Side-chain recognition between a nanobody and the toxin HicA

The target was the bacterial toxin HicA: MINPLTPRDIVQKLRALGFSGPYPGGNHQYMVKGSLKVRIPNPHHGQTISVGLVNKIIRQAGLTEEEWEKA

The starting binder was a nanobody of 124 residues: QVQLVESGGGLVQAGDSLRVSCAGSGFTSSIDEMGWFRQAPGKEREFVASISRGGITNYADSVRGRFTISRDNAESMMYLQMNSLKPEDTAVYYCAADDEDLYDDYPVVRWPYWGQGTQVTVSS

Co-folded model of the target and the binder:
Amino acid sequence: MINPLTPRDIVQKLRALGFSGPYPGGNHQYMVKGSLKVRIPNPHHGQTISVGLVNKIIRQAGLTEEEWEKA
Amino acid sequence: QVQLVESGGGLVQAGDSLRVSCAGSGFTSSIDEMGWFRQAPGKEREFVASISRGGITNYADSVRGRFTISRDNAESMMYLQMNSLKPEDTAVYYCAADDEDLYDDYPVVRWPYWGQGTQVTVSS
Repeated sequence: MINPLTPRDIVQKLRALGFSGPYPGGNHQYMVKGSLKVRIPNPHHGQTISVGLVNKIIRQAGLTEEEWEKA
Repeated sequence: QVQLVESGGGLVQAGDSLRVSCAGSGFTSSIDEMGWFRQAPGKEREFVASISRGGITNYADSVRGRFTISRDNAESMMYLQMNSLKPEDTAVYYCAADDEDLYDDYPVVRWPYWGQGTQVTVSS
């Protein structure tokens, strides 16, 4: 089950999955694995990142839901 | 169209310094981040350093303190000064550039623009 997450939670999961970072960028922090770049969303007012956006990250990074949940 | 051309690679000895350059052309105003990656034989391409248009720099832990990235926005040039080189720095070094407009609907992308690479070889 995919839940809303904070930016910090997303960074932790991506590190567990072999990404380096986070790196400060122009508008957003980002993480890198090989040539793949994940822009870390910057939600306002301490909000979590939506399930929809978390699912986009999982799909676009080529990860399975199982890999993501266990990370 | 965006083009990136690296130069300055070569053969050096451990402990030496080398500066590689990246000449950019065709940049639009949405091109913000530029960076250096490297790929050693049999390994994945790995991040080395990046620099934003505003001068924010990032370094992989393996090169922090030894490598310095810099950028000339007016000339669309980027540089990597590599000091205290080690045999494990041997790789093809690639210049890359990112485009902020490409991320509006895609939080995960591959860096869209790459040069052809320049070989850096550090002998022991």

The site centered on the target's strand from Leu36 to Arg39, along which the binder's CDR3 loop lay, held by backbone hydrogen bonds. On one side CDR3 reached a target helix bearing Leu53, Lys56, Ile57 and Gln60. On the other, CDR1, CDR2 and the framework met the target's Tyr23, Pro24, Tyr30 and Val32. Residues are numbered sequentially along each chain, without an antibody numbering scheme.

All structures and changes in binding described here were predicted, and none was measured. Each trial was built on and compared with the best design so far, called the template.

Trial 1 put alanine in place of the binder's Tyr103, which rested against the target's Arg39. The variant came out about level in the prediction. Its pose was uncertain, but the aromatic ring seemed to contribute little.

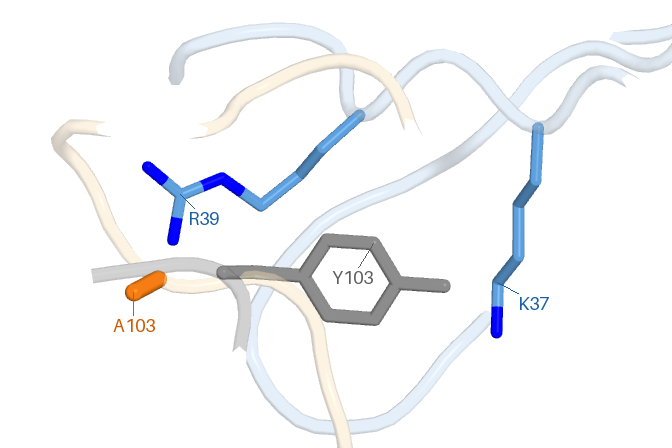
Alanine in place of Tyr103 near the target's Lys37 and Arg39, with the old side chain gray, the new one orange and target residues blue. Here and below, any dashes link polar atoms that lie close in one sampled model; only those that persist from model to model count as bonds in the text.

Trial 2 put tyrosine in place of the binder's Val108, which nestled among the target's Val38, Ile57, Gln60 and Ala61. This was inferior by the score. No reliable pose emerged, though a large ring may fit poorly in a space suited to valine.

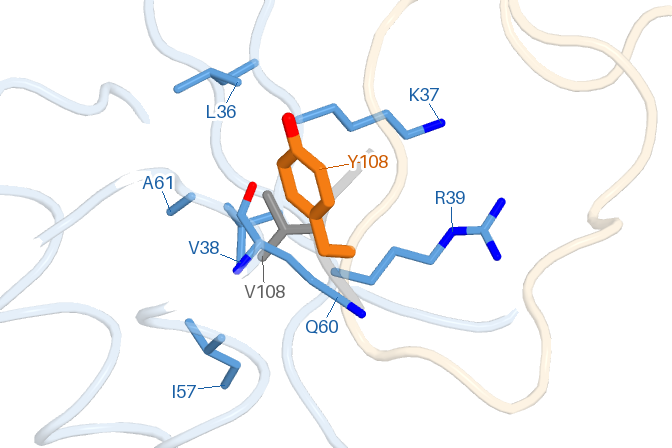
Tyrosine in place of Val108, with the target's Val38, Ile57, Gln60 and Ala61.

Trial 3 returned to the binder's contact with target Arg39, with glutamine in place of Tyr103. The prediction hardly moved, and the pose was again uncertain. Like alanine, glutamine suggested that the ring was dispensable.

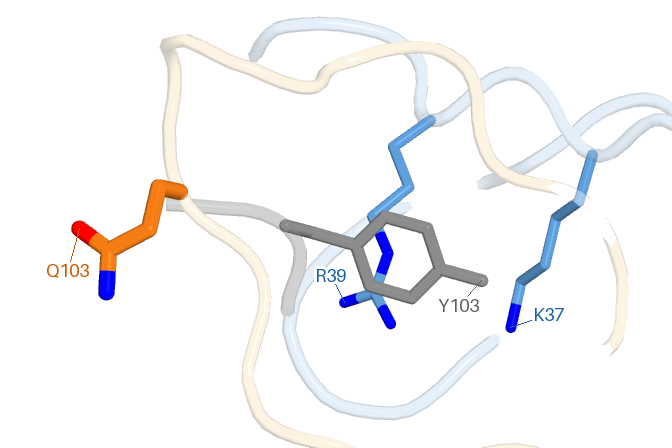
Glutamine in place of Tyr103, beside the target's Lys37 and Arg39.

Trial 4 combined leucine in place of Tyr59, arginine in place of Asp98, and phenylalanine in place of both Val109 and Arg110. These binder residues had, respectively, grazed the target's Tyr23, formed a salt bridge with Lys37, bonded to the Lys37 backbone, and contacted Ser35 and Leu36. The combination came out behind in the prediction, with no dependable pose. Placing a positive charge beside the target's lysine may have hurt, but no mutation was tested separately.

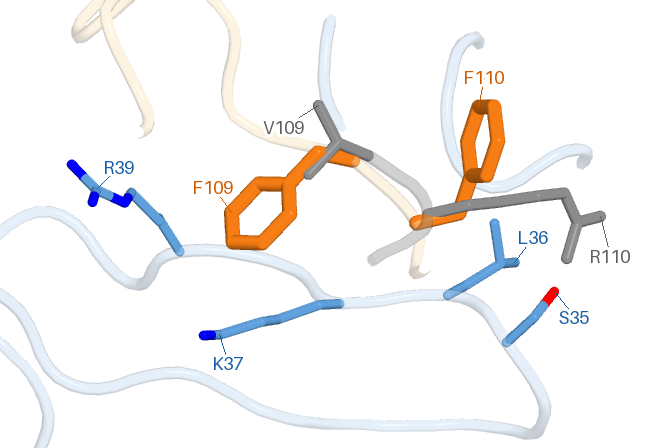
Phenylalanine in place of Val109 and Arg110, with the target's Ser35, Leu36, Lys37 and Arg39.

Trial 5 put tyrosine in place of the binder's Val109, whose contact was a backbone hydrogen bond with target Lys37. The variant came out far ahead in the prediction and became the template. Tyrosine kept that bond, added another to Lys37, and lay against both Lys37 and Arg39. Elsewhere, the binder's Glu100 gained a salt bridge with target Arg39. The ring probably helped by covering the long hydrocarbon stems of these basic side chains, which valine was too short to do.

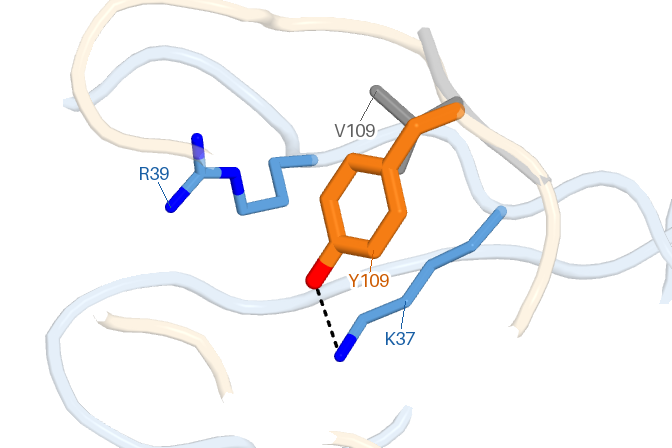
Tyrosine in place of Val109, beside the target's Lys37 and Arg39.

Trial 6 put glutamate in place of the binder's Asp105, whose backbone bonded to target Lys56. The score was essentially unchanged. The bond persisted, as might be expected of a contact that did not use the side chain.

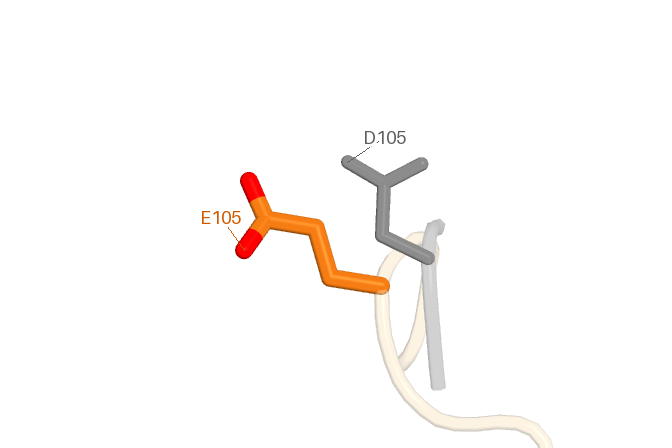
Glutamate in place of Asp105, with no target residue near enough to be drawn.

Trial 7 put glutamine in place of the binder's Trp111, which lay against target Lys37 and shared a backbone hydrogen bond with Ser35. By the score, the result was far inferior. The backbone bond survived, but the packing disappeared, as did the bonds from binder Tyr109 to the Lys37 side chain and from Glu100 to target Arg39. The broad indole ring seemed to support the surrounding interface as well as its own contact.

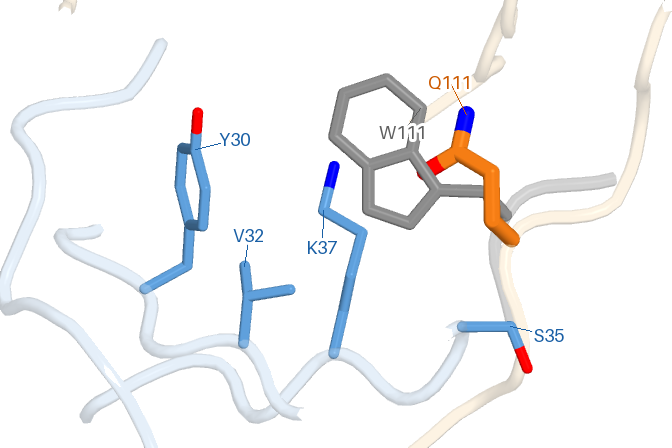
Glutamine in place of Trp111, with the target's Tyr30, Val32, Ser35 and Lys37.

In trial 8, aspartate stood in place of the binder's Glu33, a CDR1 residue that touched and hydrogen-bonded to target Tyr30. It came out ahead in the prediction and was carried forward. The shorter acid left Tyr30 and formed a salt bridge with target Lys37, so the gain plausibly came from a better placed charge. The binder's Tyr109 lost its extra hydrogen bond to that lysine, suggesting that this bond was not essential.

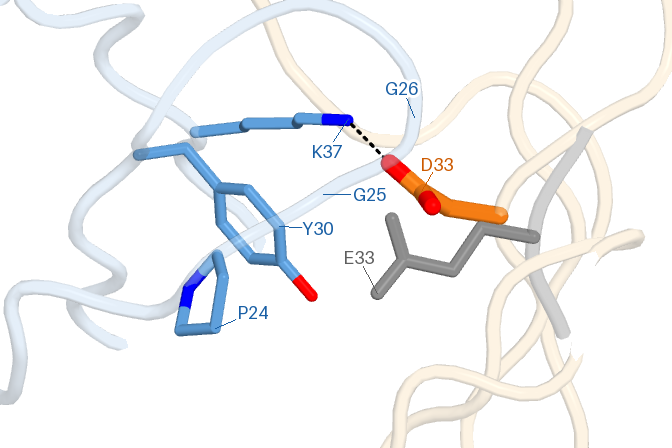
Aspartate in place of Glu33, with the target's Gly25, Gly26, Tyr30 and Lys37.

Trial 9 made four CDR3 mutations: aspartate in place of Leu102, glutamate in place of Tyr103, asparagine in place of Pro107 and glutamate in place of Arg110. Leu102 had no stable partner, while Tyr103 and Pro107 bonded through their backbones to target Arg39. Pro107 also leaned on the target's helix, and Arg110 contacted its Ser35 and Leu36. The variant was far superior by the score, and all four mutations entered the template.

The new Glu103 and the binder's existing Asp101 both formed salt bridges with target Arg39. Asn107 kept the backbone bond and packed against that arginine instead of the helix. Glu110 still bonded to target Ser35, while Asp102 only brushed Asn27 and His28. A more acidic loop probably suited this basic surface, although the credit could not be assigned to any one mutation.

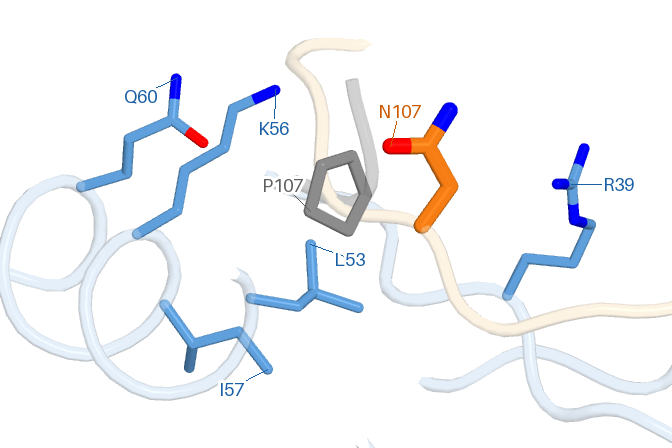
Asparagine in place of Pro107, with the target's Arg39, Leu53, Lys56, Ile57 and Gln60.

Trial 10 put glutamine in place of Asp104, aspartate in place of Val108, asparagine in place of Tyr109 and glutamate in place of Trp111. The binder's Asp104 had bonded to the target's Asn42, His45 and Gln47, and Val108 had sat among its Leu36, Val38, Leu53 and Ile57. Both aromatic residues had covered target Lys37, with Trp111 also reaching Tyr30. This set fell far behind in the prediction and gave no trustworthy pose. Added negative charge apparently could not make up for so much lost nonpolar packing.

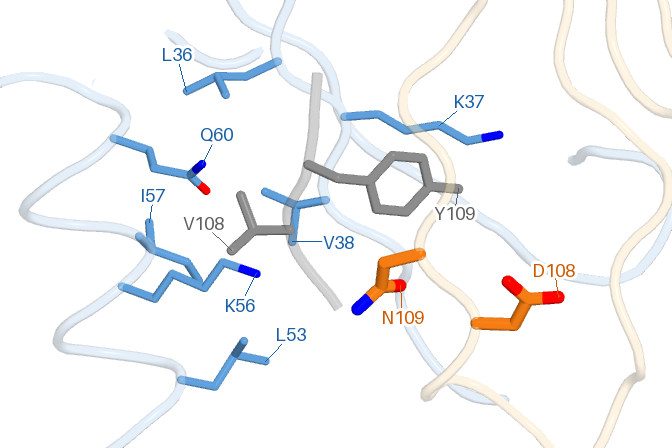
Aspartate in place of Val108 and asparagine in place of Tyr109, laid onto the template's pose near the target's Leu36, Lys37, Val38 and Ile57.

Trial 11 put threonine in place of the binder's Asp33, which in this template touched target Gly25, bonded to the Gly26 backbone and paired with Lys37. The mutation proved inferior by the score. Threonine made only a glancing contact with target Tyr30. Its hydroxyl evidently could not substitute for a carboxylate beside the lysine, despite new bonds elsewhere.

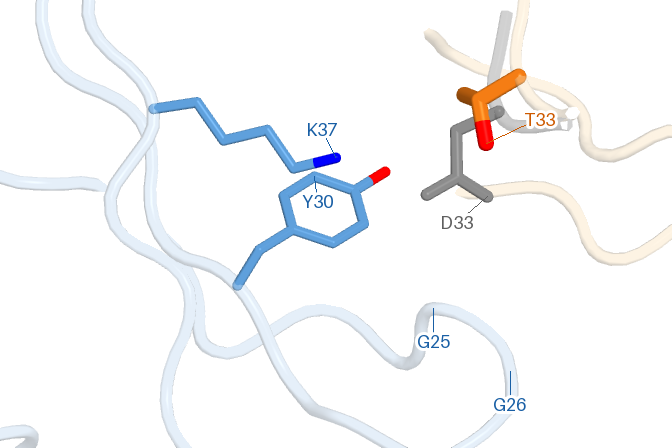
Threonine in place of Asp33, with the target's Gly25, Gly26, Tyr30 and Lys37.

Trial 12 brought asparagine in place of Ser52, serine in place of Tyr59, alanine in place of Glu103 and valine in place of Asp105. The first two binder residues had only skimmed the target, whereas Glu103 formed a salt bridge with its Arg39 and Asp105 bonded to that arginine through the backbone. The prediction placed the variant far behind, without a settled pose. Removing two acids near Arg39 was a possible cause, though the CDR2 mutations may have contributed.

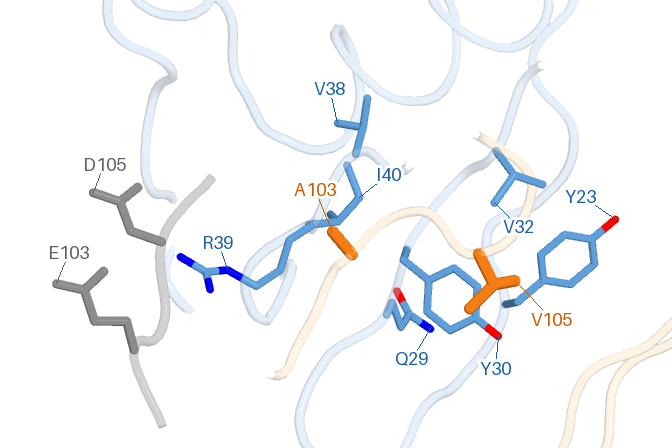
Alanine in place of Glu103 and valine in place of Asp105, laid onto the template's pose with the target's Tyr30, Val38, Arg39 and Ile40.

Trial 13 put tyrosine in place of Asp33, phenylalanine in place of Asn58, glutamate in place of Asp98 and tryptophan in place of Tyr106. The binder's two aspartates had paired with target Lys37, and Asn58 had bonded to the backbone of target Pro24. Tyr106 had occupied a largely hydrophobic patch including the target's Ile10, Ile40, Pro41, Ile49 and Leu53. Together the mutations were far inferior by the score. Glu98 kept its salt bridge and Trp106 still covered the patch, but Tyr33 and Phe58 offered only packing. Their lost polar bonds may explain part of the decline, consistent with the threonine result at position 33.

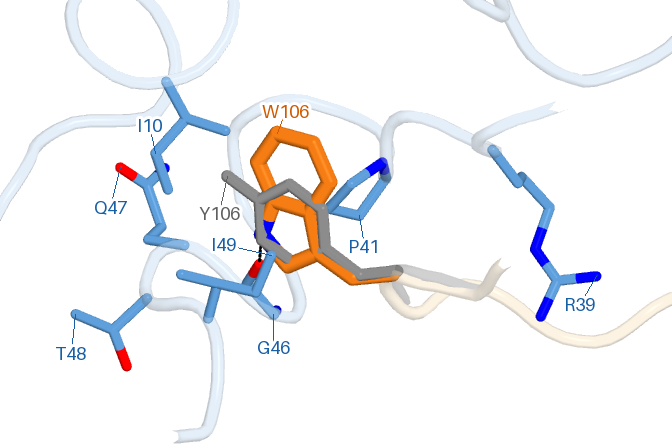
Tryptophan in place of Tyr106, with the target's Ile10, Pro41, Thr48 and Ile49.

Trial 14 put threonine in place of the binder's Asn107, which packed against target Arg39 and bonded to its backbone. It came out behind in the prediction. Threonine lost the backbone bond and made only faint contact with the strand, and the binder's Glu103 lost its salt bridge. Branching close to the backbone may have disturbed the pairing of the two chains.

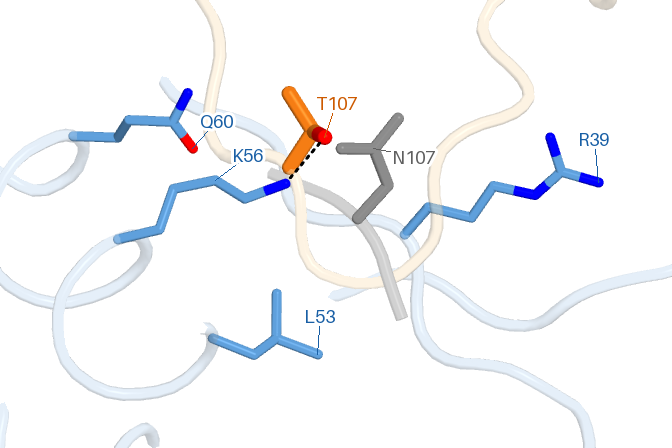
Threonine in place of Asn107, with the target's Arg39, Leu53, Lys56 and Gln60.

Trial 15 put phenylalanine in place of the binder's Trp111, which spanned target Tyr30 and Lys37 and bonded to the Ser35 backbone. The variant finished far behind in the prediction. Phenylalanine kept the Lys37 and Ser35 contacts but no longer reached Tyr30, and the binder's Phe47 lost contact with target Val32. Taken with glutamine, this suggested that the position needed the full indole, and that being aromatic was not enough.

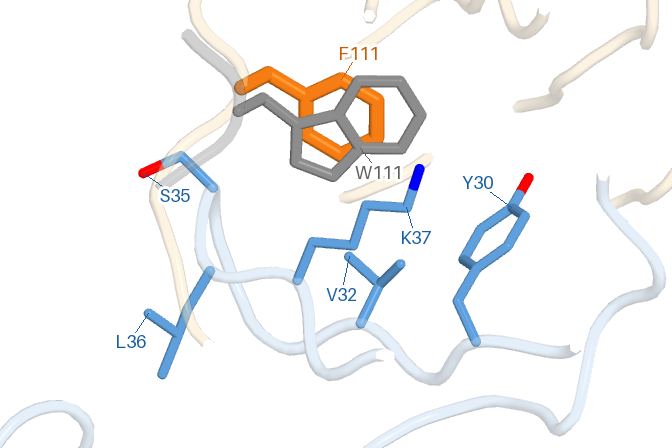
Phenylalanine in place of Trp111, with the target's Tyr30, Val32, Ser35 and Lys37.

Trial 16 put serine in place of Asn107, the binder residue lying along target Arg39. The two designs were about even by the score, and asparagine stayed. Serine preserved the backbone bond, although the binder's Glu103 again lost its salt bridge. The backbone bond therefore seemed the likelier reason that serine and threonine differed.

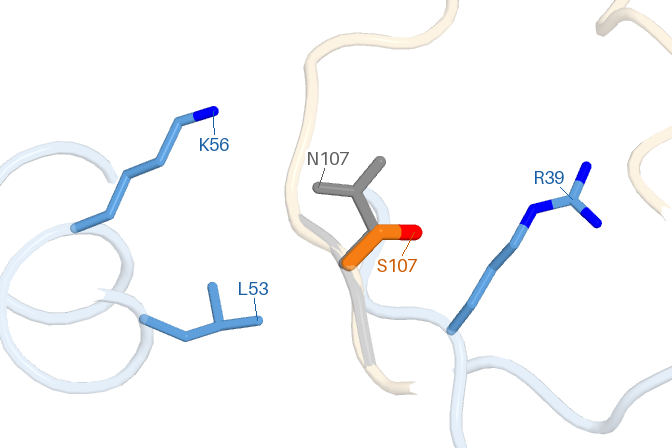
Serine in place of Asn107, with the target's Arg39, Leu53 and Lys56.

Trial 17 combined threonine in place of Ser52, methionine in place of Asn58, lysine in place of Tyr59 and glycine in place of Asp102. Of these binder residues only Asn58 had firm contacts, packing against target Tyr23 and Pro24 and bonding to the proline's backbone. The result was inferior by the score. Thr52 gained packing on target Pro24 and Gly25, but Met58 lost the hydrogen bond, and Lys59 and Gly102 had no lasting partners. The missing bond and the less negative charge were both plausible causes.

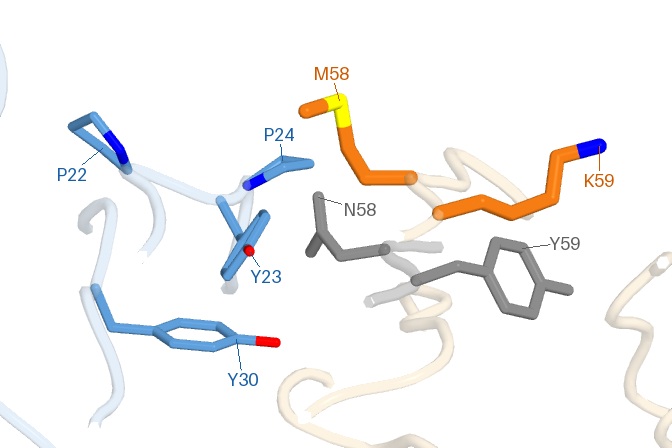
Methionine in place of Asn58 and lysine in place of Tyr59, with the target's Pro22, Tyr23, Pro24 and Tyr30.

The best design was the template established in trial 9, carrying Asp33, Asp102, Glu103, Asn107, Tyr109 and Glu110. It came out far ahead of the starting nanobody in the prediction, with a confidently modelled interface.

Its sequence was: QVQLVESGGGLVQAGDSLRVSCAGSGFTSSIDDMGWFRQAPGKEREFVASISRGGITNYADSVRGRFTISRDNAESMMYLQMNSLKPEDTAVYYCAADDEDDEDDYNVYEWPYWGQGTQVTVSS

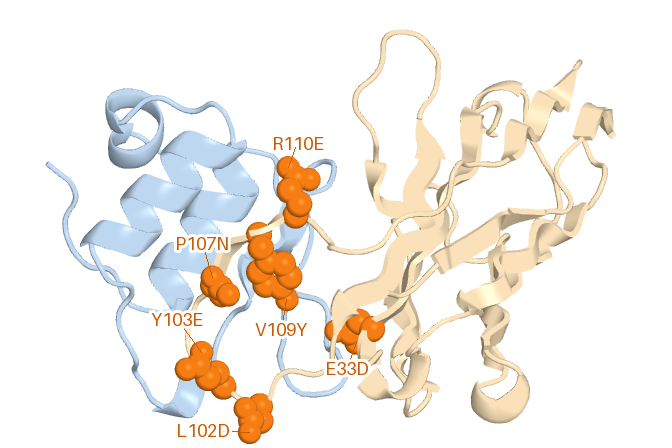
The whole final complex, with the target pale blue, the binder pale orange and the side chains that differ from the start shown as orange spheres.

The predictions favored a binder that paired its CDR3 backbone with the target's strand and surrounded Lys37 and Arg39 with acids and aromatic rings. On the binder, the clearest preferences were tyrosine at 109, tryptophan at 111 and aspartate at 33, all meeting target Lys37. Binder position 107 accepted asparagine or serine, which kept the backbone bond, and 108 suited a compact hydrophobic residue such as valine. The binder's Asp98, Asp101 and Glu103 supplied further salt bridges, Tyr106 covered the hydrophobic patch, and Asn58 and Asp104 bonded to target loops, though their individual worth was not established. The predictions weighed against a smaller side chain at 111, tyrosine at 108, threonine at 107, loss of the charge at 33, and combinations that traded the loop's nonpolar contacts for polar groups.